# Antibody Fv variants against a DUF4279 domain-containing protein

The target was a DUF4279 domain-containing protein from Bacillales.

Target sequence: MSMATYIGLNFAVKLNEYYTEDEVEIGYVFSNEENRNVVKQKHFTTPYIYEVSEKGHPIWQMNEFQKIHSPHNYEKSKKTFLYLCHLLKELIPQGDYCEIYICWLGEEDEERENELKINLNNLQIETIDIYEKRLIRIEN

Starting Fv, with VH and VL each numbered sequentially: VH: EVQLVQSGAEVKKPGASVKVSCKASGYTSTDNYAHWVRQAPGQGLEWIGGIVASLGIAIYRRKFQGRVTMTADTSTSTVYMELSSLRSEDTAVYYCARLDNAQIKYWGQGTLVTVSS VL: DVQVTQSPSSLSASVGDRVTITCRSSQSFLRPDLSRFISWYLHKPGKAPQLLIYEASNRASGVPDRFSGSGSGTDFTLTISSLQPEDFATYYCMQRVLGRRTFGQGTKVEIK

Backbone model:
């Protein structure tokens, strides 16, 4: 039922007990500790697992299918993704990375379909497709 | 060289709105984030919010949520801050600021907004 | 909201004195060590603020070496090793958190 946007970091963050009105926040949304541990063990090299909360459109609609069939939703998801990239550029040290993995809650242990690498210092938006079960490595 | 030039001083009555502009020149950084900071007389610096100019997405300090709107016109390299429902305690110098390598480094000259009845 | 508290609020000192200003964050919202997110600013009346120190300990370009920053965790210090006449100003620490910024209340440095 719920799609989780997992994010893995190479450093721990202390989550705010209250969320702001921000477009994108890092925290826990749908997952429990067991779900996050599966993502950690199965998919990520980063040890600290959280979720991305998207108040607008979720980033998993930023793909070619949505661009063709629901371009309005595609543009909203692209806006969310670009905003997330701005936040990550402040958060992730130079030379470090984070990981993103999107899947249905409860499907964390399934095989990923493929991988994507993104460089925050050279975003090639037209080549970026975001969808479930794609392991995304975002480098700064 | 980077210059941030702000609009001129404003005098407003309580309950009115003010819109301050900030035009950037020589700014070639990939960081499109612009910040607004104010200083009331006898007070310290206070962050109001920031906007990612290319996206038109803003984050506001909670205390200003609902009274402030930040917008951008990327074709003119200008950002705007509008503060509504003005009160006497909103009297301050308002600064715009821009990033270099994630740090606030470039500042406008400041815009004095005076709210008096 | 994150609170950033400076100490002292004001001080008087003589030219040549060593001046120390401290800064404490109320919470570590991103990391136990906030060093990457702490900066120091100088502000004089009628002028725009000026960046002095970034990432807790790195001097900004053009800043004299009498200014230094230190600290870790949630506690940070700005030191002026030998106060000069032009150092009369209010000094602010500032913490950044996920696009947000929080200034300390400031420390006014006055000459005796």

All structures and binding effects described here were predicted, and none were measured.

## The VH loops along the target's helical surface

The first candidate carried VH D31E in CDR-H1, where Asp31 grazed target Lys89. Its predicted association with the target was disfavored relative to the starting design. No reliable pose emerged, leaving the cost of the longer acidic side chain unexplained.

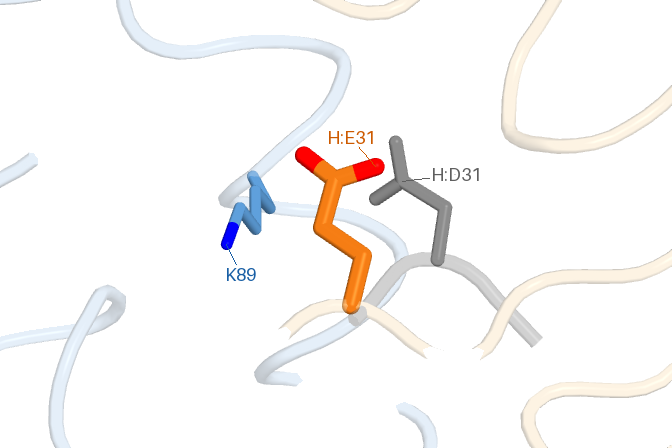
VH D31E beside target Lys89, with the old side chain in gray, the new one in orange and the target in blue. These views use one predicted model apiece and draw its polar contacts as dashes; the text goes by what most predictions agree on, which may be fewer bonds.

VH V52G removed a CDR-H2 side chain that rested against target Tyr83 and His86. The mutation impaired predicted binding. The pose was uncertain, but glycine probably gave up nonpolar packing and loosened the loop.

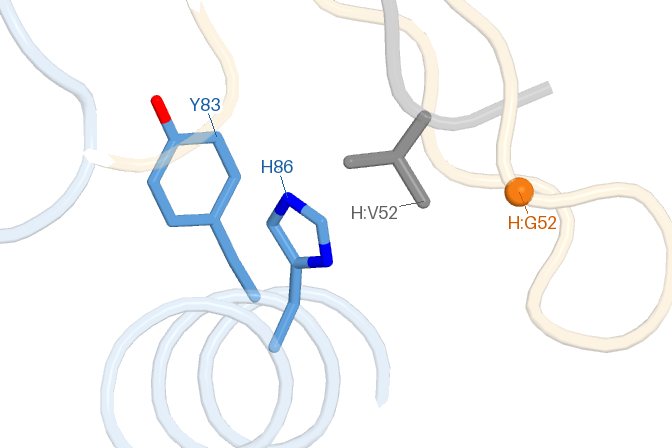
VH V52G with target Tyr83 and His86.

VH L55Q, in the same loop, replaced a leucine lying against target Leu82 and Tyr83. This change disfavored modelled binding. The new contacts could not be assigned with confidence, although a polar amide would plausibly suit this hydrophobic patch less well.

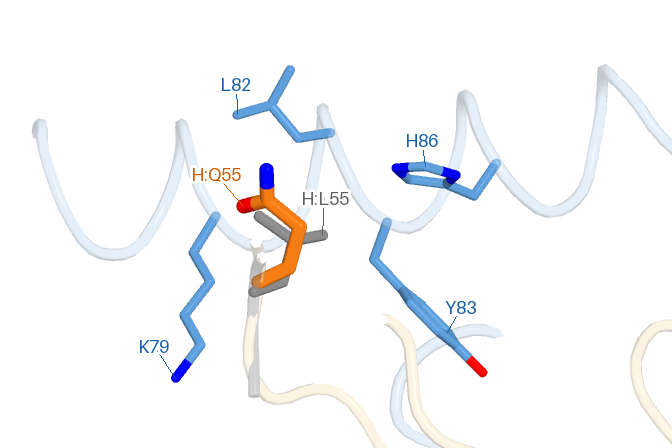
VH L55Q overlaid on the earlier pose, with target Lys79, Leu82, Tyr83 and His86.

VH A102V enlarged a CDR-H3 residue that had no persistent target contact. For this candidate, predicted association was favored over the starting design, and it became the current lead. VH Val102 lightly touched target Lys89 and Glu90, while VL Leu30 gained packing against target Val13. The branched side chain may have filled space that alanine left open.

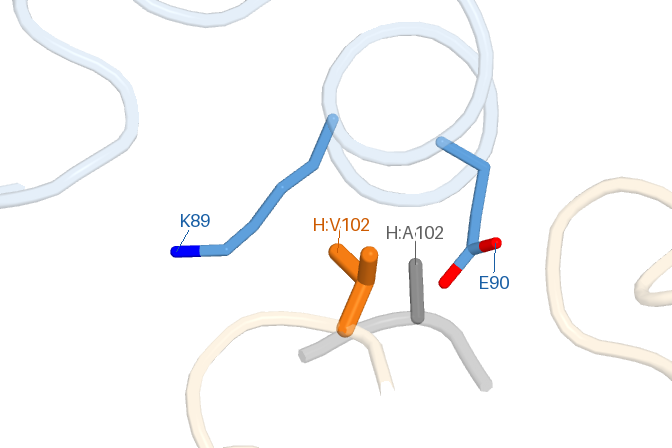
VH A102V with target Lys89 and Glu90.

## CDR-L1 and CDR-H3

VL L30H altered a CDR-L1 leucine that sat against target Val13 and Leu91. It left predicted binding about level with the current lead and was not retained. Histidine kept both contacts, suggesting some tolerance in side-chain type. Elsewhere, VH Val52 and Leu55 gained packing against target Tyr83, and VH Ile57 against target Glu23.

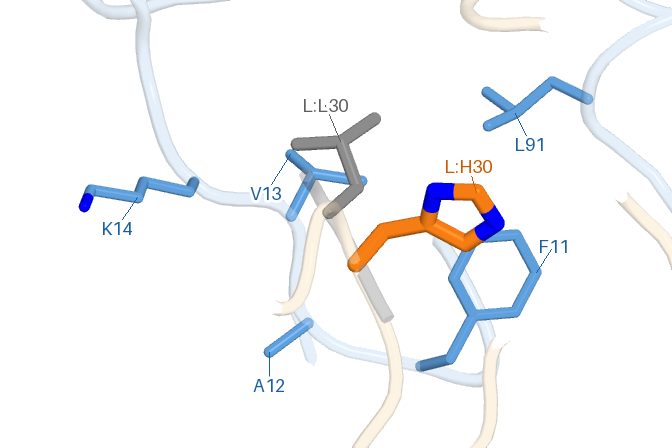
VL L30H, with the earlier binder overlaid on the new pose, beside target Phe11 through Lys14 and Leu91.

VH L99N replaced a CDR-H3 leucine that made no lasting contact with the target. The mutation strongly favored predicted binding and joined VH A102V in the current lead. Asparagine itself only brushed target Glu90, but CDR-L1 rearranged its contacts. VL Phe29 and Arg31 formed backbone-to-backbone hydrogen bonds with target Lys14 and Ala12, respectively, and VL Leu30 replaced VL Arg31 against target Phe11. The benefit may therefore have been indirect, with a compact polar residue letting the loops settle differently.

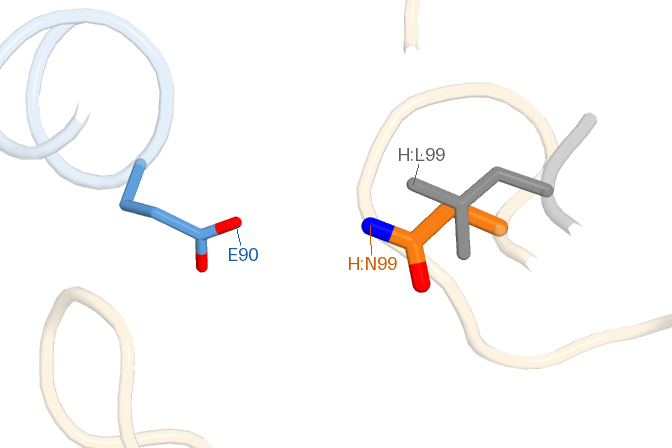
VH L99N with target Glu90.

## Positions near the target's acidic residues

VL R96H changed a CDR-L3 arginine that formed a salt bridge with target Glu90 and a hydrogen bond to its backbone. Computed association was disfavored relative to the current lead. Histidine scarcely reached that glutamate, and CDR-L1 lost contacts with target Phe11 and Ala12, although CDR-H2 gained others at target Lys79 and Tyr83. The shorter, mostly neutral side chain probably could not replace arginine's reach and charge.

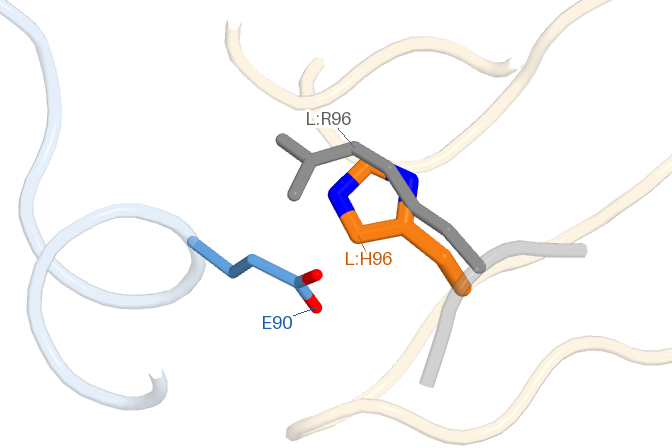
VL R96H with target Glu90.

VL R100Y replaced another CDR-L3 arginine, this one paired with target Asp22. The mutation impaired predicted binding. Tyrosine leaned against target Tyr19 instead, and CDR-L1 slipped back toward its starting contacts. Aromatic packing apparently did not make up for the salt bridge.

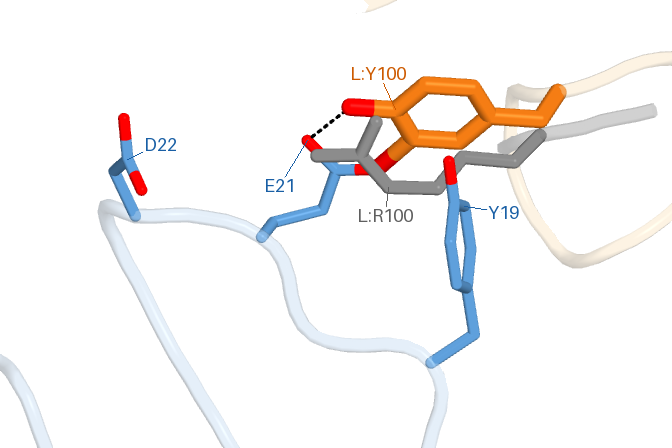
VL R100Y with target Tyr19, Glu21 and Asp22.

VH N99K exchanged the asparagine that lightly contacted target Glu90. This change strongly disfavored modelled binding, and no dependable pose was obtained. Although lysine might seem a natural partner for glutamate, both it and leucine ranked far below asparagine, suggesting a preference for a compact, neutral, polar residue.

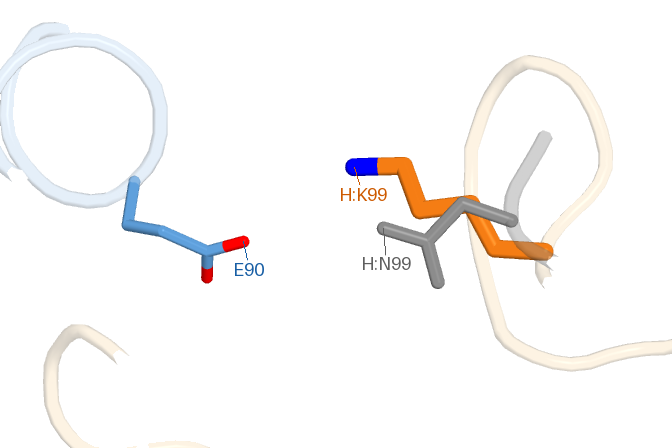
VH N99K with target Glu90.

VH I57E placed an acid in CDR-H2, where isoleucine packed against target Leu82 and Tyr83. Predicted association was strongly disfavored relative to the current lead. Glutamate still contacted target Tyr83, adding a hydrogen bond through its own backbone, but lay against the like-charged target Glu23. Repulsion was a likely cause, perhaps compounded by lost contacts at VH Ile59 and in CDR-L1, despite added packing by VH Leu55 and Val102.

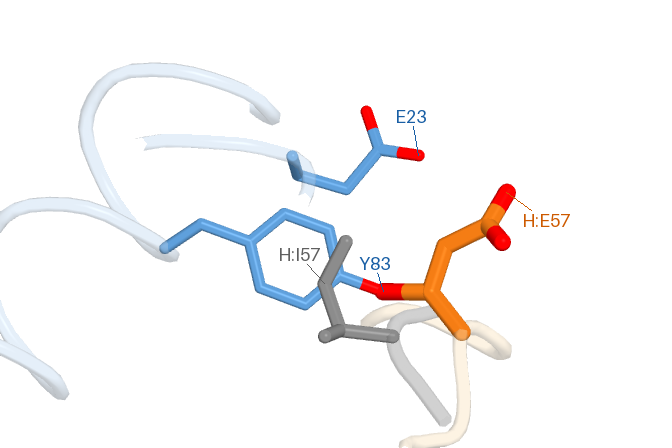
VH I57E, with the earlier binder overlaid on the new pose, beside target Glu23 and Tyr83.

VL R101Y replaced a CDR-L3 arginine that, like VL Arg96, formed a salt bridge with target Glu90. The mutation severely impaired computed binding. Tyrosine found no stable partner, and CDR-L1 rearranged, losing its backbone bond to target Ala12. The remaining arginine apparently could not compensate for the missing charge pair.

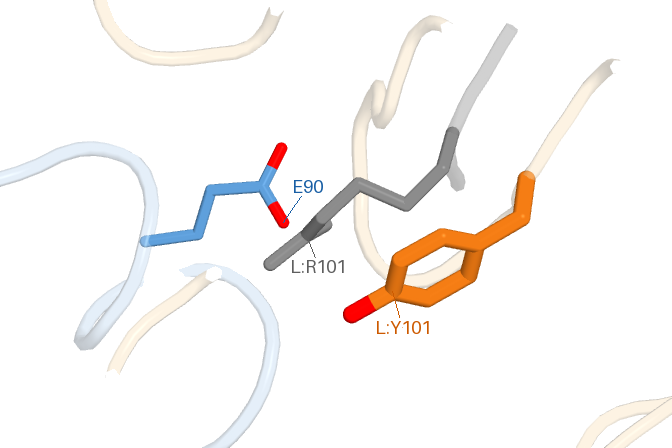
VL R101Y with target Glu90.

## The VL loops and accompanying VH positions

One candidate combined VH N99Y, VH N101D and VL R31V. In the current lead, VH Asn99 grazed target Glu90, VH Asn101 hydrogen-bonded to target Gln94, and VL Arg31 held target Ala12 through packing and a backbone bond. Together, the mutations disfavored predicted binding. The tyrosine only skimmed target Glu90, the aspartate had no steady partner, and the valine rested on target Phe11. VL Arg96 also lost its hydrogen bond to the backbone of target Glu90. The lost bonds may have outweighed new ones from VL Leu30 and Gly99, but no single mutation could be blamed.

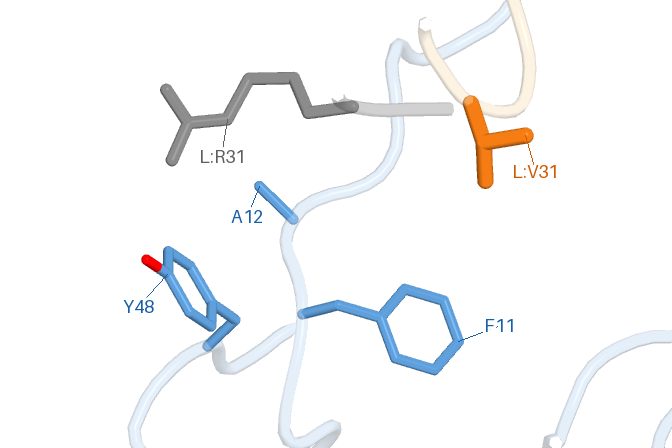
VL R31V with target Phe11, Ala12 and Tyr48.

VL F29L shrank a CDR-L1 residue that packed against target Tyr18 and shared a backbone hydrogen bond with target Lys14. Modelled association was less favorable than for the current lead. Leucine made only glancing contact with target Lys14 and Glu17, VL Leu30 took over the phenylalanine's interactions, and the bond to target Ala12 disappeared. The aromatic ring may have helped keep the loop aligned with the target backbone.

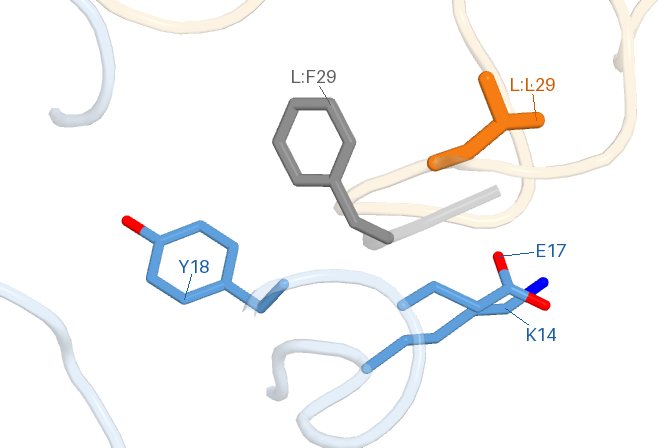
VL F29L with target Lys14, Glu17 and Tyr18.

VL R101T put a small polar residue in place of the arginine paired with target Glu90. It weakened predicted binding. Threonine made no consistent contact, the pose shifted, and VL Arg96 lost its hydrogen bond to that glutamate while VL Leu98 gained one. Since both tyrosine and threonine ranked below arginine, the missing salt bridge was the likeliest shared cause.

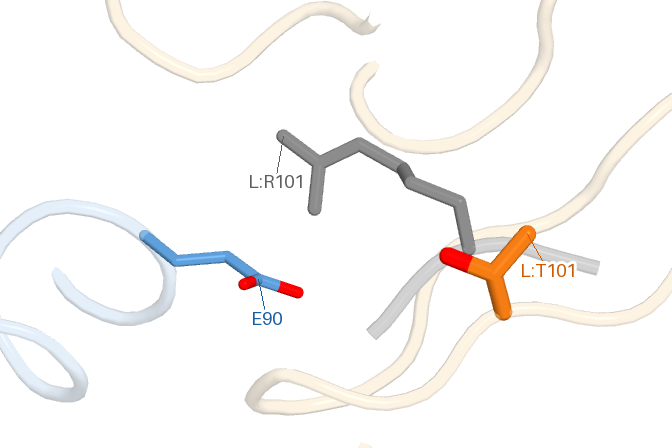
VL R101T with target Glu90.

Another candidate combined VH I57K, VL S28F and VL G99K. Beforehand, VH Ile57 lay against target Leu82 and Tyr83, VL Ser28 brushed target Lys14, and VL Gly99 lightly touched target His86, Leu87 and Glu90. The combination strongly disfavored computed binding and gave no trustworthy pose. Lost hydrophobic packing or crowding at the former glycine was plausible, but the individual effects could not be separated.

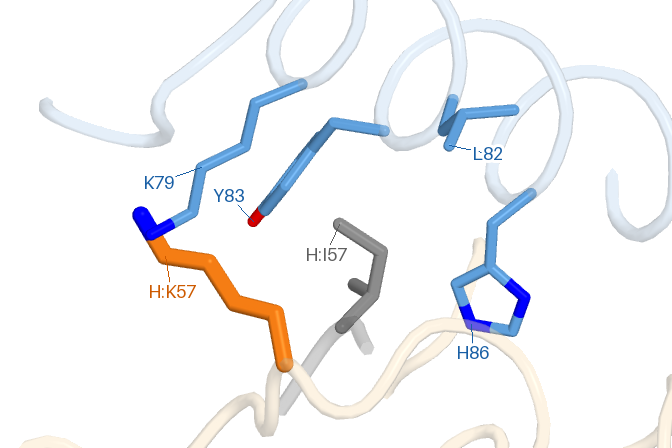
VH I57K overlaid on the earlier pose, with target Lys79, Leu82, Tyr83 and His86.

VL R31D and L34D in CDR-L1 were introduced with VL S57T in CDR-L2. Of the original residues, only VL Arg31 steadily engaged the target, through packing and a backbone bond at Ala12. Predicted association was favored over the current lead, and all three mutations were carried forward. VL Asp31 preserved those contacts and also packed against target Lys14, to which the backbone of VL Pro32 gained a hydrogen bond. A more acidic loop may have suited that lysine, even though VH Asp31 now lay near the like-charged target Glu90. None of the three mutations was tested alone.

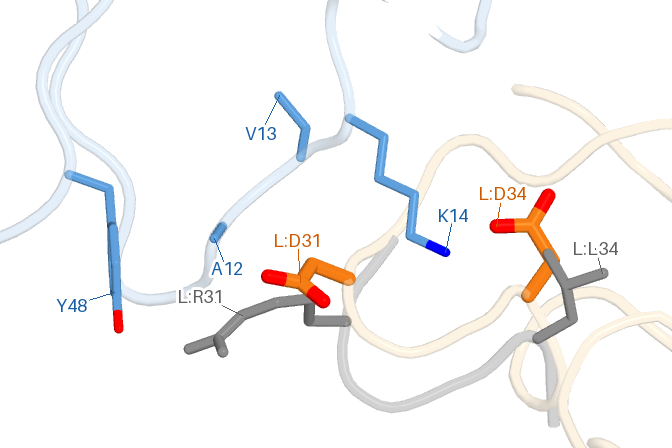
VL R31D and L34D with target Ala12, Val13, Lys14 and Tyr48.

## The whole interface

The best design carried VH L99N and A102V with VL R31D, L34D and S57T. Its predicted binding was far better than that of the starting Fv, and its interface was modelled with confidence.

Final sequence: VH: EVQLVQSGAEVKKPGASVKVSCKASGYTSTDNYAHWVRQAPGQGLEWIGGIVASLGIAIYRRKFQGRVTMTADTSTSTVYMELSSLRSEDTAVYYCARNDNVQIKYWGQGTLVTVSS VL: DVQVTQSPSSLSASVGDRVTITCRSSQSFLDPDDSRFISWYLHKPGKAPQLLIYEATNRASGVPDRFSGSGSGTDFTLTISSLQPEDFATYYCMQRVLGRRTFGQGTKVEIK

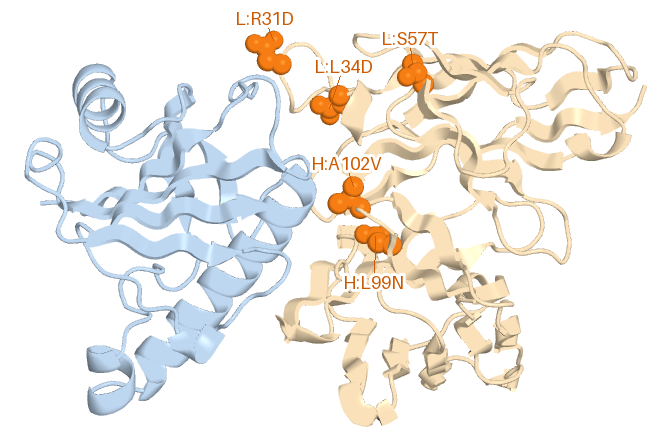
The final complex, with the target in pale blue, the binder in pale orange and side chains that differ from the start as orange spheres.

The predictions favored arginines in CDR-L3, with VL Arg96 and Arg101 facing target Glu90 and VL Arg100 facing target Asp22. They also favored hydrophobic side chains at VH 52, 55 and 57, against target Leu82, Tyr83 and His86. In CDR-H3, the preferred residues were a compact polar asparagine at VH 99 and valine at VH 102, despite their modest direct contacts. CDR-L1 ranked best with aromatic VL Phe29 and backbone pairing to target Ala12 and Lys14, while its added acids were supported only as part of a combination.

The changes to avoid, according to the predictions, were removing the CDR-L3 salt bridges, trimming or adding polarity to the hydrophobic CDR-H2 contacts, placing an acid beside target Glu23, lengthening VH Asp31 to glutamate, and putting lysine at VH 99.